# Reading an Antibody Interface on a Four-Helix Bundle

A tryptophan, large and flat, sits on one helix of our target, a four-helix bundle protein from Ignavibacteriota (possibly one domain of it). Our binder is an antibody Fv, with heavy (HC) and light (LC) chains each numbered sequentially. Every structure and binding effect here is computed, not measured.

Target: MSNPSNLRVYNTAGEIADEIALLVRNWPEFDQRSMGMQIIRAADSIGNNISEGYGRLSTGERMQFFFYADSSLQEVRNKVKRSVNRGLVDPVWAKEFDQRLLQLSISIIEFCWSIIERDTTYKGPYRERIQKRMWWRNKRSSTSSPD

Starting design: VH: EVQLVESGGGLIQPGGSLRLSCVVSGFTIRSYHMSWIRQAPGKGLEWVSVILIGGYTLYADSVKGRFTISRDSSQNTLYLQMNSLRAEDTAVYYCARARTRSAAWGQGTLVTVSS VL: DIQMTQSPSPLSASVGDRVTITCQASQDVNRFLNWYQQKPGKAPKLLIHDAKKLAAGVPSRFSGSGSGTDFTFTISSLQPEDIATYYCQQYLSAPYTFGGGTKVEIK

In silico complex, binder last:
């Protein structure tokens, strides 16, 4: 399997996962074994799915794994919110961390778009899904600085 | 045993600079959010700054642009660089492991800013 | 910024009295509120976190209640060693503002 160590989204996913692991290490044992195991597994899955998609040749398979990465990312976002409600993490950290997760999600979709844009023969369902996500990104940009 | 030991306080003239240090033991500084809190003589507690586990920093408005929080994970030490000091910065400065269930504070170091 | 207003300040009471301190936030801070005890010449000590949860090793005579904007800290039976200044602090958002403090004295 190819190592995507030069890929910014992969490295960012790894940094996010490592930060989660540092936090969970200091949780009470019950929470480490429940929420902690789940959030670490979800966080590690982001990079694992990016790596899997990077190693595929078919555009459809690549998109599938990158969307799995984004799904894992959304799970992390949800579990961070629950961790705040359970008093396990600082709410100011959680807000800042969520912004980093959102930015990574955007970067994953932009990466997907660059691949699909270059593969004009791809006819699978991810083209429309990615175009919709890019339309929303571009809509927000047009209110401040269209590029 | 968790310990936080501040140092670097002293008497300084207005406009001067000081760097406070806080050496921690019993835990890894990199794994916690770390804060500086100060208390002017005879007054209440005032939050100064925090460095979050990921490295993001936040400051009280009264110190923004003059103070810089940082850490050195290899030395297990938190720093506060204080520039352009003013008389109203006179206080005992506490290093603290921030706010979740296991808060821990040092004993403080006194900074006096006086002509 | 979220202002935290404590009352009363100061407070005099007798050993054995029930002591109640209130803290009001200028905005909804949910349950993200701590209570600290500071004895003269000492660093503050965390007593209550998440508005009502006792920190490890804190005697059960201390309690906290409330959410949103109105919070109460209670000492059920004041002991001589409880002479201190008590602070609330919100930690929902920076700046992590403290209340002005309530000095508890024995009369």
């Amino acid at each position: 399997m190819s190592n995507p160590s030069n890929l910014r989204v992969y490295n960012t996913a790894g940094e996010i996962a490592d930060e989660i692991a540092l936090l969970v290490r200091n949780w009470p044992e019950f929470d480490q074994r429940s929420m902690g195991m789940q959030i670490i597994r979800a966080a590690d899955s982001i990079g694992n799915n990016i790596s899997e998609g990077y190693g595929r040749l078919s555009t459809g398979e690549r998109m599938q794994f990158f969307f799995y990465a984004d799904s894992s990312l959304q799970e992390v976002r949800n579990k961070v919110k629950r961790s705040v409600n359970r008093g396990l993490v600082d709410p100011v950290w959680a807000k800042e961390f969520d912004q980093r997760l959102l930015q990574l999600s955007i970067s994953i979709i932009e990466f997907c778009w660059s691949i699909i844009e270059r593969d004009t023969t791809y006819k699978g369902p991810y083209r429309e899904r990615i175009q919709k996500r890019m339309w929303w990104r571009n809509k927000r940009s047009s209110t401040s600085s269209p590029d | 045993e968790v310990q936080l030991v501040e140092s670097g306080g002293g008497l300084i003239q207005p406009g001067g600079s000081l760097r406070l240090s806080c050496v921690v033991s019993g835990f890894t500084i990199r794994s916690y959010h770390m804060s500086w809190i100060r208390q002017a003589p005879g007054k209440g507690l005032e939050w100064v700054s925090v460095i979050l586990i990921g490295g993001y920093t936040l400051y009280a408005d009264s110190v923004k642009g003059r103070f810089t929080i940082s850490r050195d994970s290899s030395q297990n030490t938190l720093y506060l660089q204080m520039n352009s000091l003013r008389a109203e910065d006179t206080a005992v400065y506490y290093c603290a492991r921030a706010r979740t269930r296991s808060a821990a504070w040092g004993q403080g170091t006194l900074v006096t800013v006086s002509s | 910024d979220i202002q935290m207003t404590q009352s009363p300040s100061p407070l005099s009471a007798s050993v054995g009295d029930r002591v109640t301190i209130t803290c009001q936030a200028s905005q909804d801070v949910n349950r993200f509120l701590n209570w600290y005890q500071q004895k003269p010449g000492k660093a503050p000590k965390l007593l209550i976190h998440d508005a009502k949860k006792l920190a490890a090793g804190v005697p059960s005579r201390f309690s906290g209640s409330g959410s949103g904007t109105d919070f109460t800290f209670t000492i059920s039976s004041l002991q001589p060693e409880d002479i201190a200044t008590y602070y609330c602090q919100q930690y929902l958002s920076a700046p992590y503002t403290f209340g002005g403090g309530t000095k508890v004295e024995i009369k």

That tryptophan is target W93. The site includes V92 and E96 on its helix, the preceding loop from G87 to D90, and a second helix bearing E19, L22, L23 and N26. Each variant is compared with the parent sequence, the best design so far.

## 1. HC Y56K

Problem: HC Y56, in CDR-H2, rests against target E96. Is Y56K predicted to bind tighter, looser or the same?

Solution: Tighter. Lysine keeps the contact, and its positive charge probably suits the glutamate, although no salt bridge appears. Y56K joins the parent sequence.

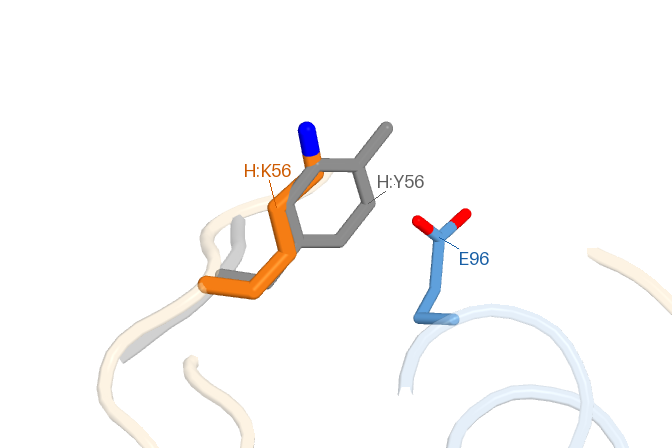
HC Y56K beside target E96, with the old side chain gray, the new one orange and target residues blue. Here and below, any dashes link polar atoms that lie close in one sampled model; the text counts only contacts that most of the models share.

## 2. LC Y91I

Problem: LC Y91, in CDR-L3, lies against target P91. Which prediction fits Y91I: stronger binder, weaker binder or no change?

Solution: A much weaker binder. Isoleucine finds no lasting contact, the pose shifts, and HC H33 and G54 lose their contacts. Aromatic rings stack well on proline, which a short, branched side chain probably cannot match. The parent stays.

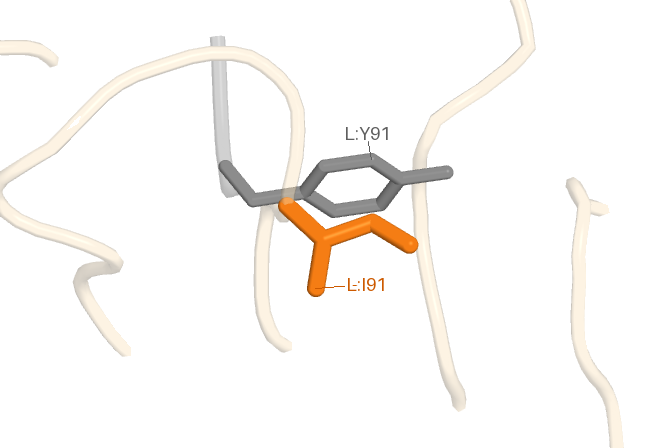
LC Y91I, with the parent overlaid on the variant's pose.

## 3. HC H33Y, HC I53L and LC F32V

Problem: HC H33 (CDR-H1) touches target D90 and W93, HC I53 (CDR-H2) touches E19, L22, L23 and W93, and LC F32 (CDR-L1) touches V84 and P91. Does mutating all three improve predicted binding?

Solution: No, it declines sharply, and the parent stays. The complex cannot be modelled reliably, and we cannot single out one mutation.

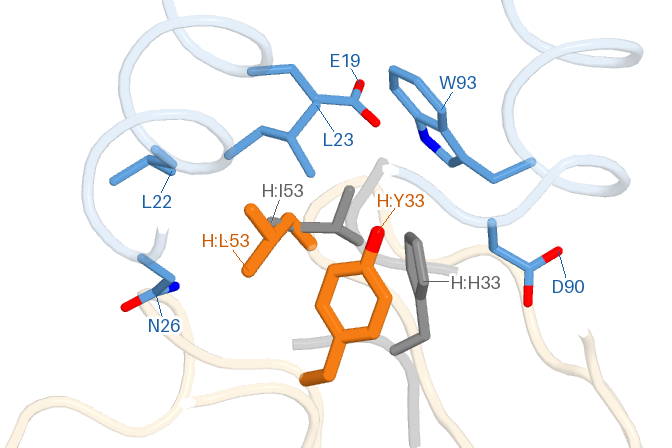
HC H33Y and I53L with target E19, L22, L23, N26, D90 and W93.

## 4. HC L52T

Problem: HC L52, in CDR-H2, contacts target W93 and E96. What is your verdict on L52T: tighter, looser or the same?

Solution: Far looser in the prediction, with no dependable pose. Threonine is probably too short and polar to cover the tryptophan. Leucine stays.

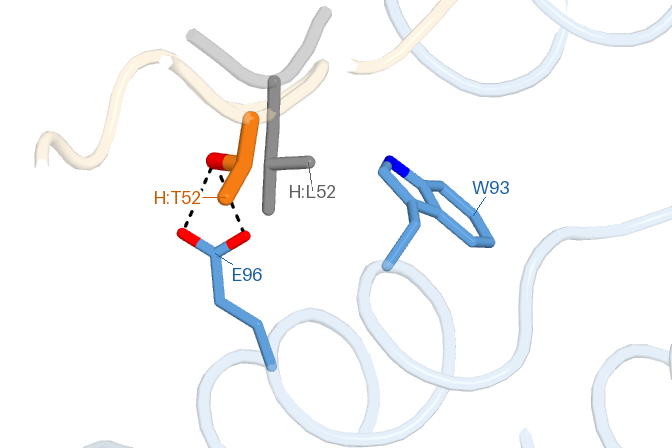
HC L52T with target W93 and E96.

## 5. HC G54N

Problem: The backbone of HC G54, in CDR-H2, hydrogen-bonds to target E19. Does G54N belong under stronger, weaker or unchanged?

Solution: A much weaker predicted binder, whose placement is uncertain. This turn may need glycine's flexibility or lack room for a side chain. Glycine stays.

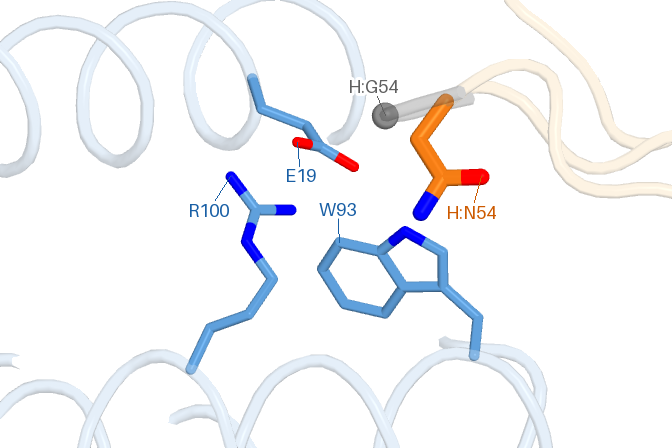
HC G54N with target E19, W93 and R100.

## 6. LC L92M

Problem: LC L92, in CDR-L3, only grazes target P91 and V92. Could you tell me whether L92M improves binding?

Solution: No, predicted binding is on a par. Methionine grazes the same pair, suggesting that this position contributes little. The parent stays.

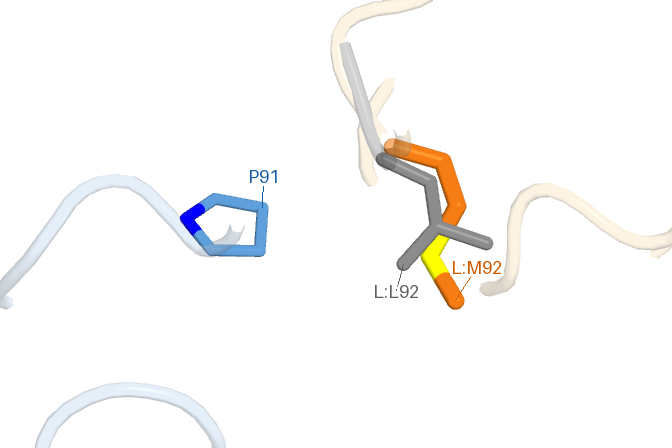
LC L92M near target P91.

## 7. HC L58Y

Problem: HC L58, in CDR-H2, just brushes target V92 and E96. Tighter, looser or the same with L58Y?

Solution: Tighter, as modelled. Tyrosine settles against V92, and HC L52 now reaches that valine too. The longer ring probably closes a gap around this hydrophobic spot. L58Y is carried forward.

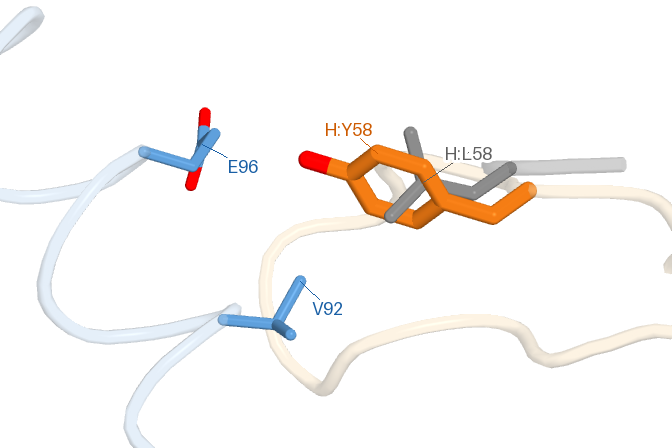
HC L58Y with target V92 and E96.

## 8. HC I53T, HC G54N and LC L92F

Problem: HC I53 contacts target E19, L22, L23 and W93, HC G54 bonds to E19, and LC L92 skims P91 and V92. Sort this triple mutant: stronger, weaker or no change?

Solution: Much weaker by prediction, with no trustworthy pose, so the parent stays. G54N did this alone earlier and may suffice here, leaving the other two mutations unjudged.

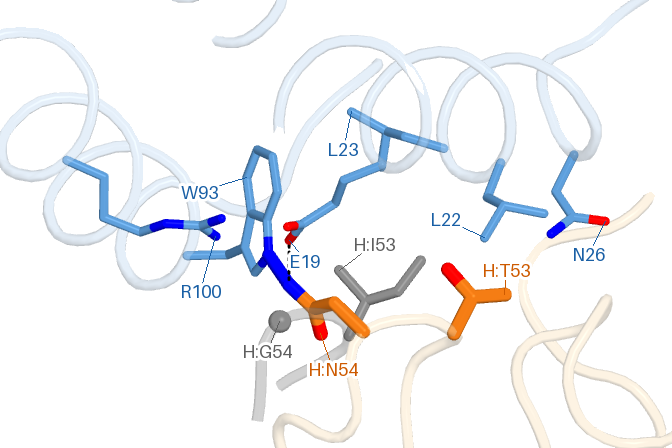
HC I53T and G54N with target E19, L22, L23, N26, W93 and R100.

## 9. HC H33K

Problem: HC H33 sits against target D90 and W93. Does H33K improve on the parent sequence?

Solution: No, predicted binding declines steeply, and no reliable complex emerges. Lysine could in principle pair with the aspartate, but histidine's compact ring probably fits better beside the tryptophan. Histidine stays.

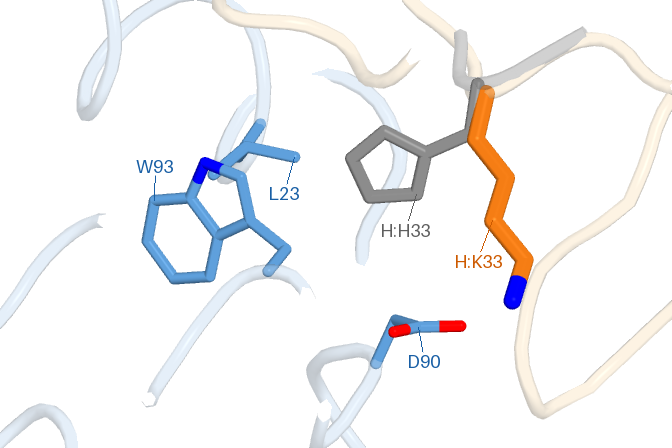
HC H33K, overlaid on the parent's pose, with target L23, D90 and W93.

## 10. HC I53V

Problem: HC I53 spans target E19, L22, L23 and W93. Your verdict on I53V: tighter, looser or the same?

Solution: About the same, computationally. Valine retains only L23, so the lost contacts do not explain the result. Perhaps a branched hydrophobic group on L23 is enough. The parent stays.

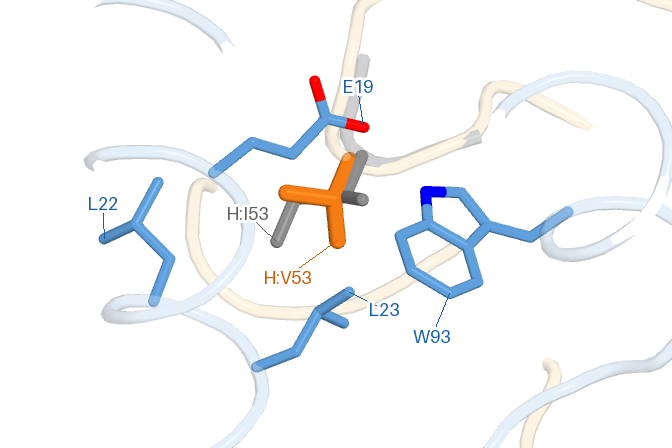
HC I53V with target E19, L22, L23 and W93.

## 11. LC Y91I

Problem: LC Y91 still rests on target P91, in a parent that now carries HC Y58. Is Y91I stronger, weaker or unchanged here?

Solution: A far weaker predicted binder. Isoleucine again makes no stable contact, reinforcing the case for a ring against the proline. Tyrosine stays.

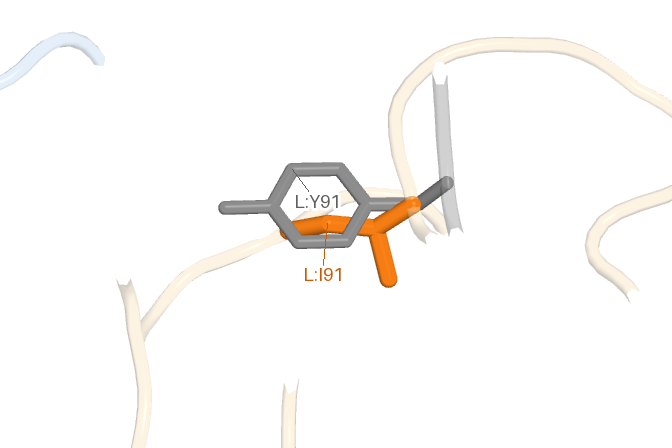
LC Y91I, with the parent superimposed on the variant's pose.

## 12. HC L52F, HC T100V and HC R101D

Problem: HC L52 contacts target V92 and W93. In CDR-H3, HC T100 has no consistent partner and HC R101 leans on target P28. Do these three mutations improve binding?

Solution: Yes, predicted binding improves, and all three are carried forward. HC F52 covers target D90, V92 and W93, HC V100 meets G87 and V89, and HC D101 hardly reaches P28. HC R99 gains a hydrogen bond to the N26 backbone, while HC H33 loses D90 and HC I53 loses E19. Added hydrophobic packing plausibly helps, but the credit belongs to the set.

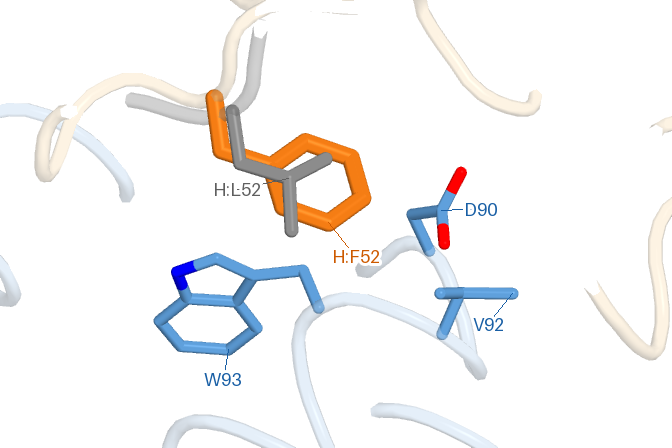
HC L52F with target D90, V92 and W93.

## 13. HC F52G

Problem: HC F52 covers target D90, V92 and W93. Tighter, looser or the same with F52G?

Solution: Predicted to be far looser, without a convincing pose. Removing the side chain presumably leaves a hole at the centre of the interface. Phenylalanine stays.

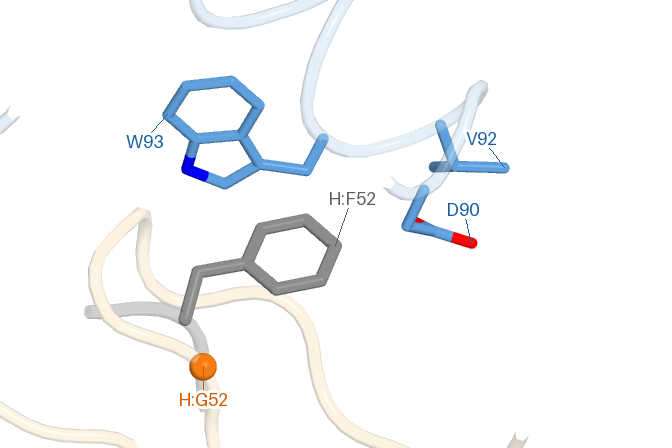
HC F52G with target D90, V92 and W93.

## 14. HC F52I

Problem: Start again from HC F52 on target D90, V92 and W93. Where does F52I go: stronger, weaker or no change?

Solution: Much weaker, as computed. Isoleucine holds only W93, apparently lacking the ring's breadth. Contacts rearrange nearby, and even a new salt bridge from HC K56 to target E96 does not compensate. The parent stays.

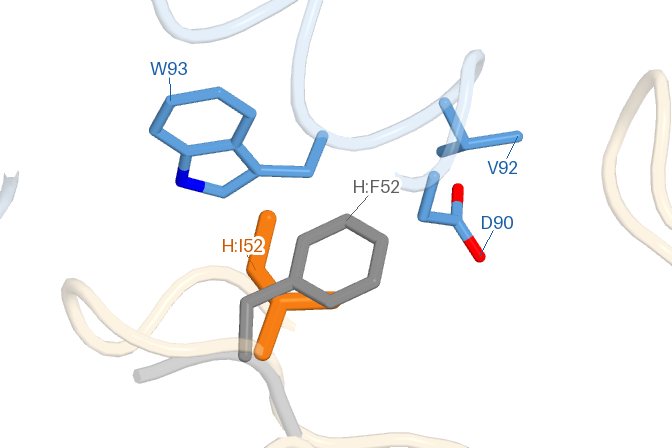
HC F52I with target D90, V92 and W93.

## 15. HC F52W, HC V100T and HC D101P

Problem: HC F52 contacts target D90, V92 and W93, HC V100 contacts G87 and V89, and HC D101 grazes P28. Does this trio of mutations improve binding?

Solution: No, predicted binding falls markedly, and the parent stays. HC W52 keeps all three partners, but HC T100 and P101 only brush the target around N26. The pose shifts, breaking the hydrogen bonds from HC Y32 and R99 to N26, though others form. The larger ring or the altered CDR-H3 could be responsible.

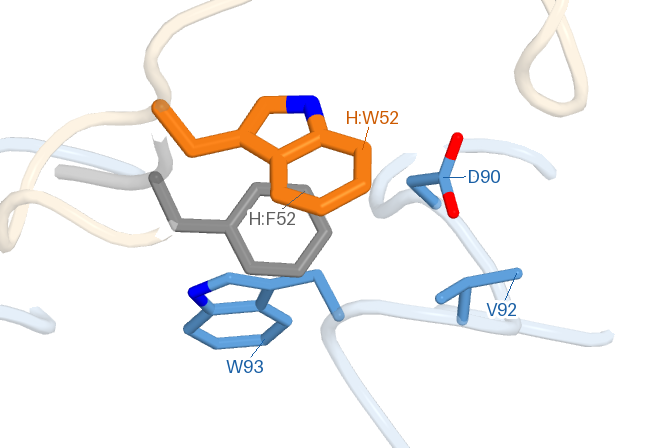
HC F52W with target D90, V92 and W93.

## 16. HC R30K, LC Y91W and LC S93Y

Problem: HC R30 (CDR-H1) skims target L22, LC Y91 rests on P91, and LC S93 (CDR-L3) skims V92. Is this variant tighter, looser or the same?

Solution: Looser, the prediction says, so the parent stays. HC K30 now presses on L22, LC W91 keeps P91, and LC Y93 still hardly meets V92. With further contacts gained elsewhere, the contacts do not explain the decline, and no single mutation can be blamed.

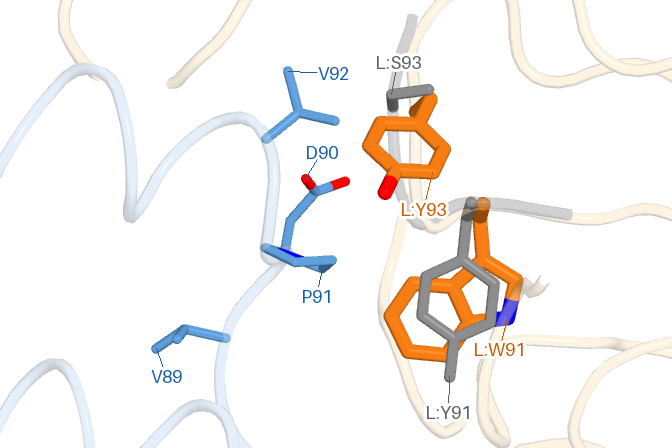
LC Y91W and S93Y with target V89, D90, P91 and V92.

## What this target wants

The best design is variant 12, carrying HC L52F, Y56K, L58Y, T100V and R101D. Its interface is modelled with confidence, and it is predicted to bind far better than the start.

Final design: VH: EVQLVESGGGLIQPGGSLRLSCVVSGFTIRSYHMSWIRQAPGKGLEWVSVIFIGGKTYYADSVKGRFTISRDSSQNTLYLQMNSLRAEDTAVYYCARARVDSAAWGQGTLVTVSS VL: DIQMTQSPSPLSASVGDRVTITCQASQDVNRFLNWYQQKPGKAPKLLIHDAKKLAAGVPSRFSGSGSGTDFTFTISSLQPEDIATYYCQQYLSAPYTFGGGTKVEIK

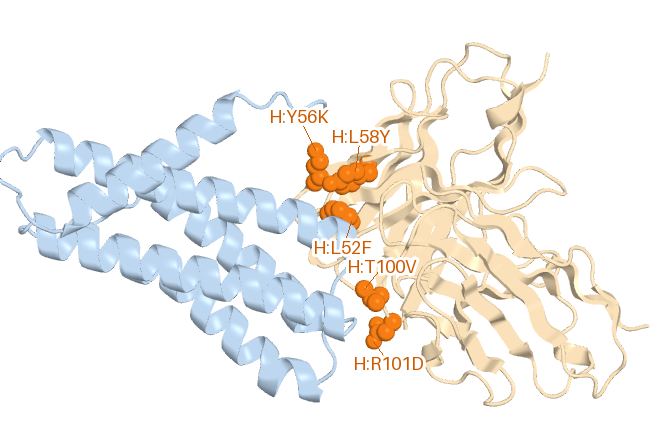
The final complex, target pale blue and binder pale orange, with side chains that differ from the start as orange spheres.

The predictions favor rings around target D90 to W93: phenylalanine at HC 52, histidine at HC 33, and tyrosine at HC 58 and LC 91, facing V92 and P91 respectively. They also favor lysine at HC 56 near E96, glycine at HC 54 beside E19, and isoleucine or valine at HC 53 against L23. Valine at HC 100 covers the target's loop, though its benefit is never isolated. Hydrogen bonds to target N26, and from LC R31 to the V84 and N85 backbone, complete the modelled interface.

The predictions argue against small or beta-branched residues at HC 52, lysine at HC 33, asparagine at HC 54 and isoleucine at LC 91. Tryptophan at HC 52 or LC 91 is doubtful, appearing only in combinations predicted to bind more weakly. Fit around the target's proline, valine and tryptophan seems to matter more than simply adding contacts.